Substitutions in an antibody Fv against a RelE/ParE family toxin

The target is a type II toxin-antitoxin system RelE/ParE family toxin from Oxalobacteraceae.

Target sequence (residues named without a prefix): MARQIIWSDSATEDIEAIADRIAQDSQSNASRVVKKILAVADDLDRFPHLGAVVPEANDANLRQRIVFHYRLIYRIELDTINILAVIHARRRLRNR

Starting Fv (heavy chain H:, light chain L:, each numbered sequentially): VH: EVQLVESGGGLVQPGGSLKLSCAASGFTFSNSGMNWVRQAPGKGLEWVARIRSKLDNYDTYYADSVKDRFTISRDDSKNTAYLQMNNLKTEDTAVYYCARNSQRILRTVDYWGQGTLVTVSS VL: QTVVTQEPSLTVSPGGTVTLTCGSSTGEVEVELNVNWVQQKPGQAPRGLIGSMNNRFSGTPARFSGSLLGGKAALTLSGVQPEDEAEYYCLLLGSRAYVFGGGTKLTVL

Structure prediction before any mutation:
Amino acid sequence: MARQIIWSDSATEDIEAIADRIAQDSQSNASRVVKKILAVADDLDRFPHLGAVVPEANDANLRQRIVFHYRLIYRIELDTINILAVIHARRRLRNR
Amino acid sequence: EVQLVESGGGLVQPGGSLKLSCAASGFTFSNSGMNWVRQAPGKGLEWVARIRSKLDNYDTYYADSVKDRFTISRDDSKNTAYLQMNNLKTEDTAVYYCARNSQRILRTVDYWGQGTLVTVSS
Amino acid sequence: QTVVTQEPSLTVSPGGTVTLTCGSSTGEVEVELNVNWVQQKPGQAPRGLIGSMNNRFSGTPARFSGSLLGGKAALTLSGVQPEDEAEYYCLLLGSRAYVFGGGTKLTVL
Repeated sequence: MARQIIWSDSATEDIEAIADRIAQDSQSNASRVVKKILAVADDLDRFPHLGAVVPEANDANLRQRIVFHYRLIYRIELDTINILAVIHARRRLRNR
Repeated sequence: EVQLVESGGGLVQPGGSLKLSCAASGFTFSNSGMNWVRQAPGKGLEWVARIRSKLDNYDTYYADSVKDRFTISRDDSKNTAYLQMNNLKTEDTAVYYCARNSQRILRTVDYWGQGTLVTVSS
Repeated sequence: QTVVTQEPSLTVSPGGTVTLTCGSSTGEVEVELNVNWVQQKPGQAPRGLIGSMNNRFSGTPARFSGSLLGGKAALTLSGVQPEDEAEYYCLLLGSRAYVFGGGTKLTVL
């Protein structure tokens, strides 16, 4: 049974910050990166466990996918997949 | 299919109060943010308030024009959003729509109700 | 205080192409992630058309497309039909408040 994908507003703000930073150099590249992150997120319900366990968390349901230089961080719940953050690959997940 | 049905509109005198309801069906209500948007006769659309989903702790936000007079709320067990309107003014006269944030397409408002008319008049 | 600016009115012939723009007082629209386009025909409730880049909602014809144009969000209608006569609102989703533009009345003549 497919889980519903939902985005936290914090993760939405992460996407906006990423887009704004890239767009300073290239609007077309900012759009491309955002579209790819969104496309990966839209596909999470097919195989939610393909994402690696977040290494700094002690929780097997907290997962990540790498998209370009970013970690798309999500949690697998019973009926939902909750997208919690999109952070640079060199950053650690902070409390949100 | 997604449906949003507003109710509770009517005629009220300036300074009065009114509570609107938005009954939702066809989706998991607790996973969507909800919005109230109004349209004064012959005028454009004006966003009024929104309430985030359970995931975002039900945070609320208001347009400056209604702040401290209107309160948005929701009851996920009843699949219903509410707009409590206090200290109503004639400029609050409008058709009030509820609208949801999409659960599939990030940063969108996809489904709208048909509206309920609020008239603030002596 | 964000102000969203749209052309008050535009006219296009059937089969023609028209582009509606949406500017923000807080700066250039750099990525249309937060841009929504809403159609309202006379006497009807508003209807979502496109949001989040160029994502058409269910029932939105392919002749509608969203893009960026010169620091503004843009809605382009190619091959305009008479039923496209409507008011079109740009909606910018901020982190807290949402802001509608004043709307563009599109006349198809």

All structures and outcomes here are computed predictions, untested by experiment.

Q: What does H:L55R/L:V29N do to the starting design?

A: Predicted binding is far weaker, so the starting design remains the current lead. H:Leu55 in CDR-H2 normally rests against Ile6, Ser8 and Asn82, while L:Val29 in CDR-L1 only grazes Gln27. The mutant cannot be placed reliably on the target. A long, charged arginine may suit the leucine's site poorly, but the two substitutions are not tested separately.

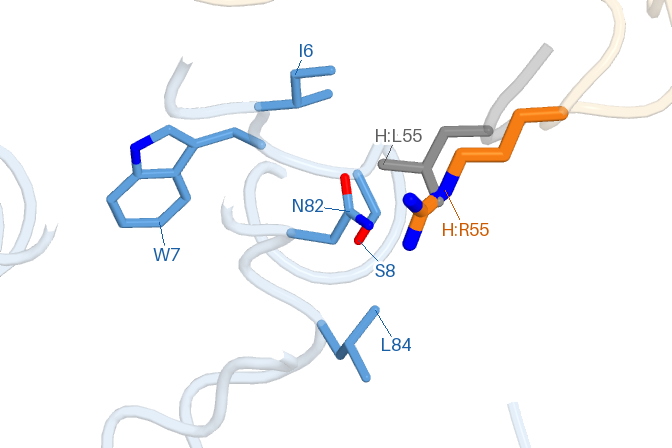
H:L55R near Ile6, Ser8 and Asn82, with the old side chain gray, the new one orange and target residues blue. Only one of the repeated predictions is pictured each time, with dashes for its possible hydrogen bonds; the discussion ignores those that don't recur across predictions.

Q: How does the light chain pair L:L33V/L:L93M fare?

A: Predicted binding is about the same, and neither substitution is kept. In CDR-L1, L:Val33 lies against Ile15 and Glu16 as the leucine does, suggesting that a smaller aliphatic group suffices. L:Met93 in CDR-L3 brushes Glu16, where the leucine has no lasting contact. Elsewhere, contacts with Gln4, Ile6 and Ser31 disappear at no apparent net cost.

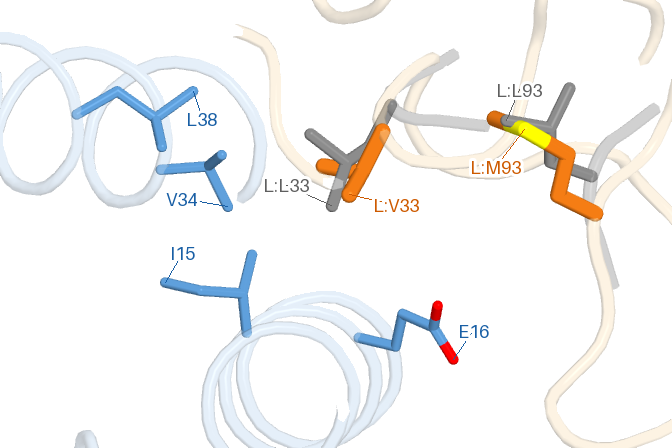
L:L33V/L:L93M with target residues Ile15, Glu16, Val34 and Leu38.

Q: What happens with H:L55F/H:D56N, two neighbors in CDR-H2?

A: This is a large predicted loss, and the current lead stands. Beside H:Leu55, H:Asp56 touches Ser8 and Asp9 and hydrogen bonds to the Asp9 backbone. Asparagine would remove the repulsion between the two aspartates, yet the mutant has no dependable binding geometry. Phenylalanine may be too bulky here, though either substitution could be responsible.

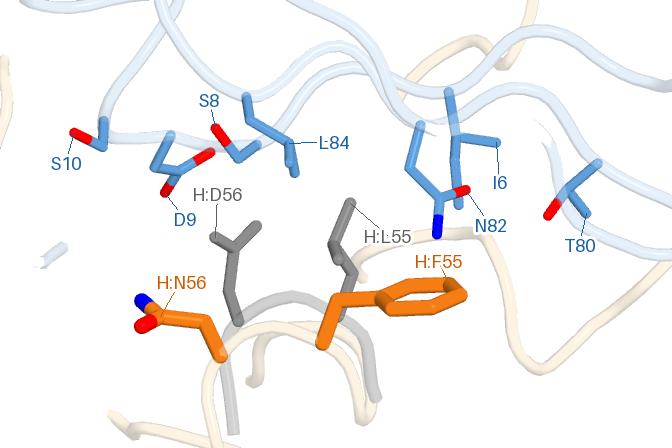
H:L55F/H:D56N laid onto the earlier design's pose, near target Ile6, Ser8, Asp9 and Asn82.

Q: What is the effect of H:T108P in CDR-H3?

A: It is computed to be neutral and is not carried forward. Neither threonine nor proline holds a contact with the target. Next door, H:Arg107 trades its salt bridge with Glu16 for one with Asp9, and H:Leu106 leaves Trp7. Proline's restricted backbone may shift the loop in ways that roughly cancel.

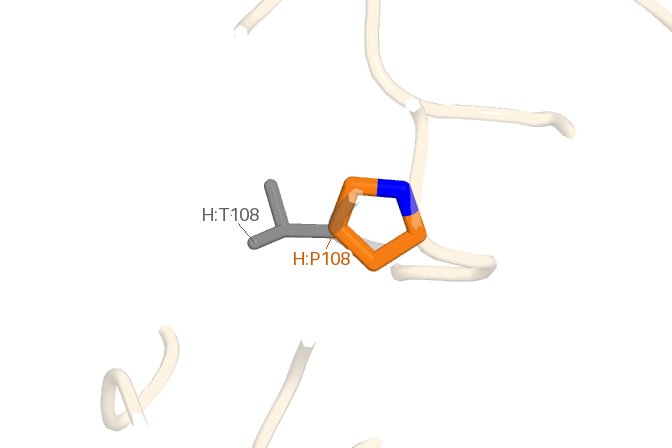
H:T108P, with no target residue near enough to draw.

Q: What does H:L55T do on its own?

A: It is predicted to weaken binding greatly, so leucine stays. In place of the leucine's packing against Ile6, Ser8 and Asn82, there is no trustworthy arrangement of the complex. Threonine is shorter, more polar and branched near the backbone. Together with the arginine and phenylalanine mutants, this suggests that the site needs both the shape and the nonpolar character of leucine.

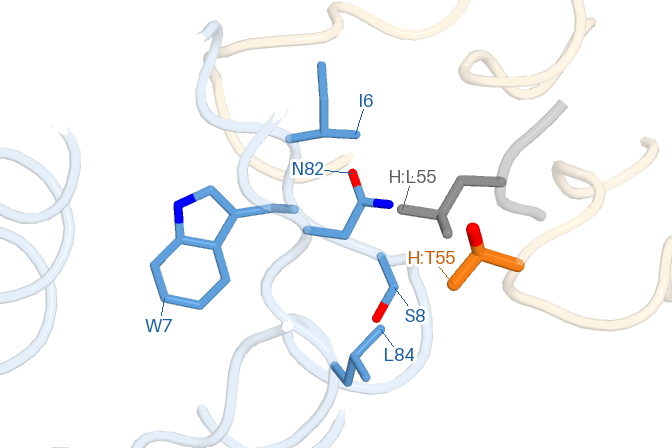
H:L55T beside target Ile6, Ser8, Asn82 and Leu84.

Q: How does the conservative CDR-H3 pair H:T108S/H:V109I compare?

A: The predicted effect is positive, and this mutant becomes the current lead. Neither position keeps in contact with the target, before or after. Farther away, L:Glu30 gains packing against Gln27 while L:Asn34 loses packing against Glu16. These shifts do not explain the gain, which might come from how the loop is supported.

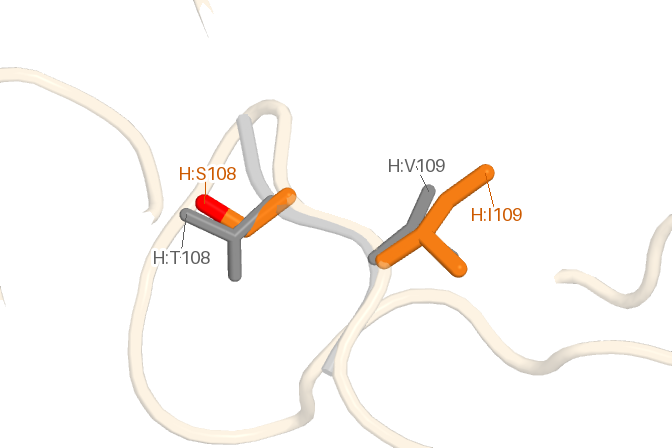
H:T108S/H:V109I, with no target residue within drawing range.

Q: What comes of H:Q103Y/L:V29Q?

A: The pair is computed to be unfavorable and is dropped. H:Gln103 in CDR-H3 hydrogen bonds to Gln4, whereas tyrosine lies against Ile6 and Asp9 and forms a backbone hydrogen bond with Trp7. L:Gln29 stays peripheral like the valine, skimming Asp20 and Gln27. Nearby, L:Glu32 gains a hydrogen bond to Ser31, but L:Glu30 lets go of Ala23 and Gln27. The new contacts apparently do not repay those lost.

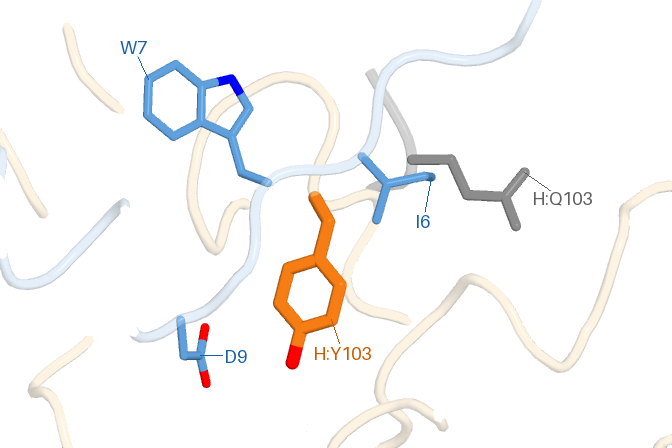
H:Q103Y near target Ile6, Trp7 and Asp9, with the old binder laid onto the new pose.

Q: And H:R104K/L:L33Y?

A: The predicted effect is strongly negative, leaving the current lead in place. Lysine gives up only the faint contact of H:Arg104 with Asp42. L:Tyr33 abandons the leucine's partners, Ile15 and Glu16, for Ala19 and Val34, and the heavy chain loses contacts with Gln4 and Leu38. Since valine appears tolerated at this light chain position, the aromatic ring may be too large, although the lysine could contribute.

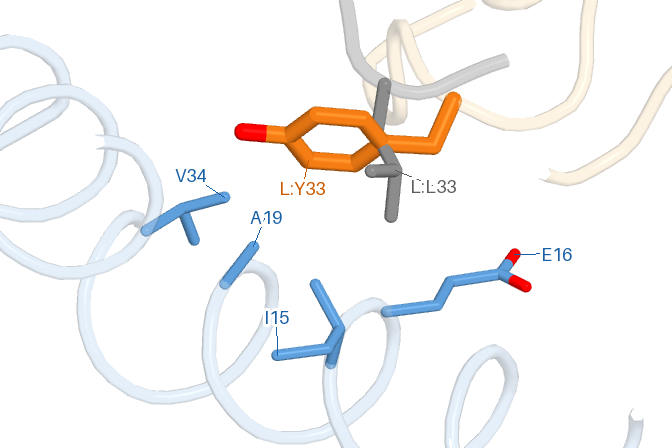
L:L33Y among target Ile15, Glu16, Ala19 and Val34.

Q: What does H:S32D/L:E30Y do, in the first CDR of each chain?

A: It is predicted to strengthen binding, and both substitutions join the current lead. L:Glu30 touches Ala23 and Gln27 but puts a negative charge near Asp20. Tyrosine removes that charge, spreads across Ala19, Ala23, Gln27 and Ala30, and hydrogen bonds to Asp20 and the backbones of Ala19 and Asp20. The small alanines plausibly leave room for a ring on this helical surface.

Neither H:Ser32 nor H:Asp32 has a steady target contact, so tyrosine is the likelier cause, though it is not isolated. H:Gln103 also moves from Gln4 to bond with the Trp7 backbone, and H:Arg104 settles against Gln4.

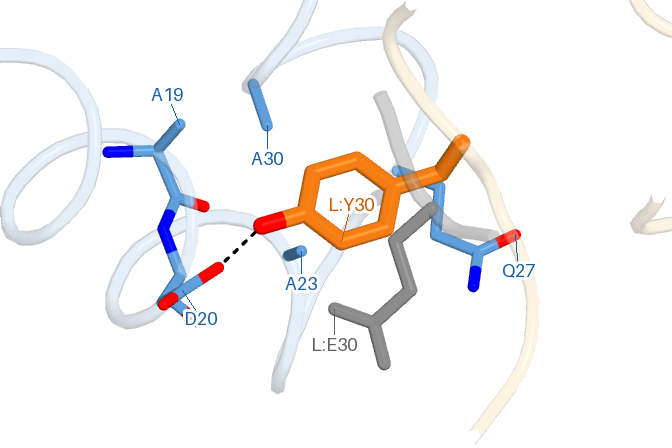
L:E30Y with target Ala19, Asp20, Ala23, Gln27 and Ala30.

Q: How does H:L55G/L:V31I turn out?

A: Predicted binding is much weaker, and the mutant is set aside. Glycine has no side chain to replace the leucine's packing against Ser8 and Asn82, and the salt bridge from H:Arg50 to Asp9 disappears too. L:Ile31 only grazes Ser31, which the valine rests against. An emptied leucine site would fit the other results at that position, though the isoleucine may share the blame.

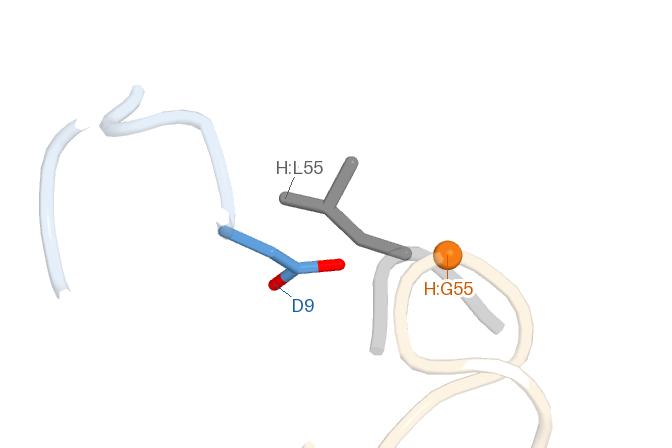
H:L55G near target Asp9, with the old binder laid onto the new pose.

Q: What about H:R104P in CDR-H3?

A: It brings a predicted loss, so arginine is retained. Proline gives up the arginine's contact with Gln4, and neighboring H:Gln103 loses its backbone-to-backbone hydrogen bond with Trp7, although H:Leu106 gains packing against Thr12. The rigid ring probably hinders the loop from lining up with the target strand.

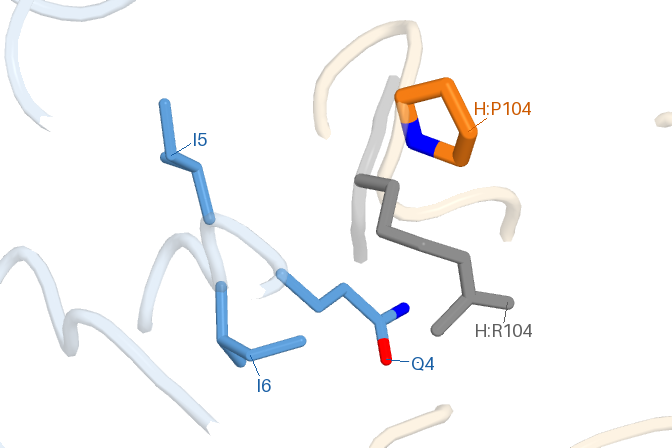
H:R104P beside target Gln4, Ile5 and Ile6.

Q: What does H:S102N do in the same loop?

A: This substitution is computed to be favorable and enters the current lead. Neither serine nor asparagine engages the target steadily, and the only added contact is between H:Leu55 and Leu84. An indirect effect on loop shape is possible, but the contacts leave the cause unclear.

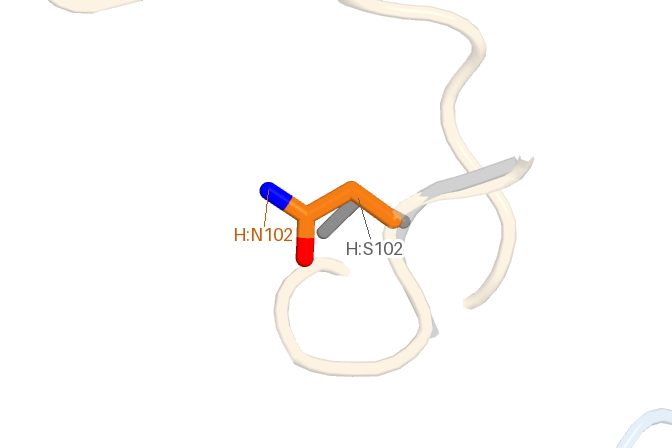
H:S102N, with no target residue close enough to show.

Q: What if two asparagines become hydrophobic, in H:N31L/L:N34I?

A: Predicted binding is essentially unchanged, and the asparagines stay. H:Asn31 in CDR-H1 sits against Ile6, whereas leucine lightly brushes Gln4, Ile6 and Thr80. L:Ile34 cannot make the asparagine's hydrogen bond to Glu16 and merely skims that residue. Neither original contact seems essential.

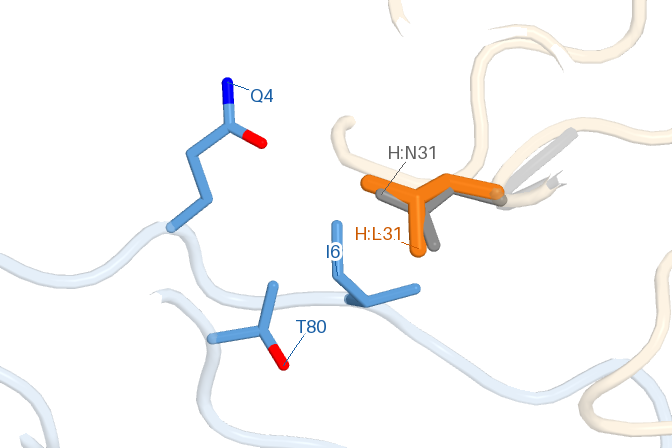
H:N31L near target Gln4, Ile6 and Thr80.

Q: How does H:Q103E/L:Y30L compare with the current lead?

A: It is a large predicted loss and is not adopted. H:Glu103 keeps the backbone pairing with Trp7 but loses the glutamine's other hydrogen bonds, to that backbone and to Asp9, and brings a like charge near Asp9. L:Leu30 reduces the tyrosine's broad packing and hydrogen bonds to a glancing touch on Gln27. Both changes look costly, and their shares cannot be separated.

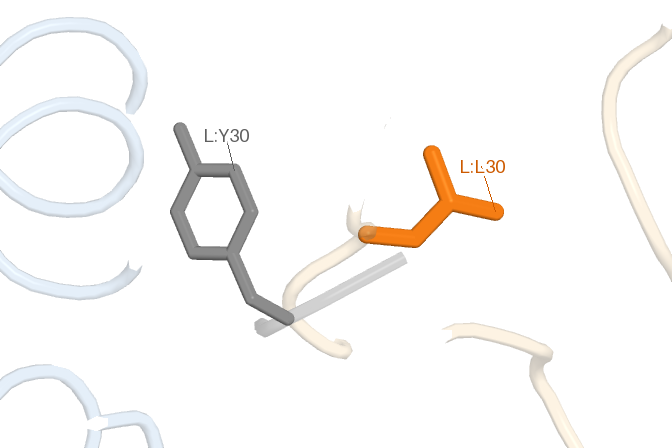
L:Y30L, with the old binder laid onto the new pose and no target residue near enough to draw.

Q: What results from H:D56N/H:Q103R?

A: The pair is computed to be highly unfavorable, so the current lead stands. H:Asn56 keeps most of the aspartate's contacts but loses a hydrogen bond to the Ser10 backbone. H:Arg103 lies against Gln4 and Ile6, giving up the glutamine's bonds to Trp7 and Asp9, and H:Arg50 loses its Asp9 salt bridge. New salt bridges from H:Arg104 to Asp42 and Asp45 apparently cannot compensate. Either substitution may drive the loss.

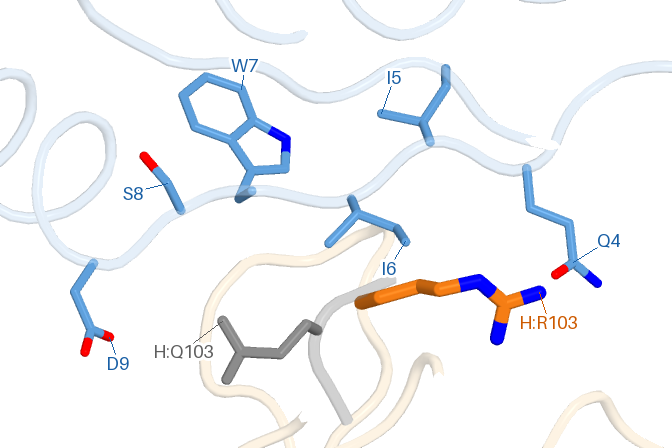
H:Q103R alongside target residues Gln4 through Asp9.

The best design overall carries H:S32D/H:S102N/H:T108S/H:V109I/L:E30Y. Its predicted binding is far stronger than that of the starting design, and its interface is modelled with confidence.

Final sequence: VH: EVQLVESGGGLVQPGGSLKLSCAASGFTFSNDGMNWVRQAPGKGLEWVARIRSKLDNYDTYYADSVKDRFTISRDDSKNTAYLQMNNLKTEDTAVYYCARNNQRILRSIDYWGQGTLVTVSS VL: QTVVTQEPSLTVSPGGTVTLTCGSSTGEVYVELNVNWVQQKPGQAPRGLIGSMNNRFSGTPARFSGSLLGGKAALTLSGVQPEDEAEYYCLLLGSRAYVFGGGTKLTVL

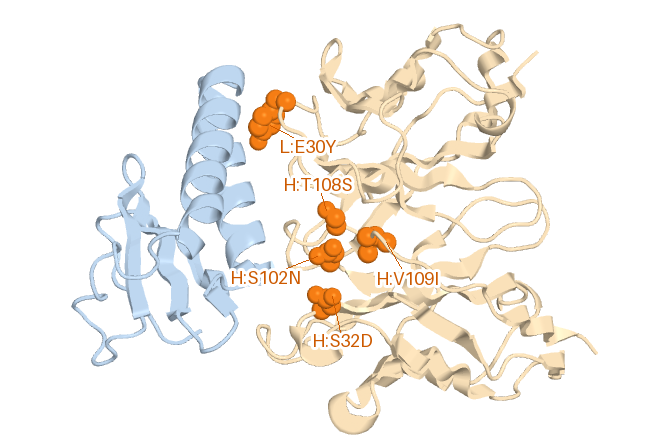
The final complex, with the target pale blue, the binder pale orange and side chains that differ from the start as orange spheres.

On the target's strands, the predictions favor a medium-sized aliphatic side chain, H:Leu55, against Asn82, Leu84 and nearby Ser8. Every mutant replacing it has much weaker predicted binding, though only threonine is tested alone. They also favor a neutral hydrogen bonder, H:Gln103, beside Trp7 and Asp9, followed by H:Arg104 rather than proline. H:Leu106 covers Trp7, Thr12 and Leu38, while the positive charges of H:Arg50, H:Arg52 and H:Arg107 meet the acidic patch of Asp9, Glu13 and Glu16.

On the helices, the predictions favor an aromatic hydrogen bond donor, L:Tyr30, over the alanines near Asp20, and a modest aliphatic residue such as L:Leu33, rather than tyrosine, against Ile15. Glutamate looks best avoided in place of L:Tyr30 or H:Gln103, where it faces a target aspartate. H:Asp56 is worth keeping despite its like charge, since neither mutant replacing it improves predicted binding. Finally, CDR-H3 residues without steady target contacts deserve attention, as the predictions favor H:Asn102 and the pair H:Ser108 and H:Ile109, perhaps for the way they shape the loop.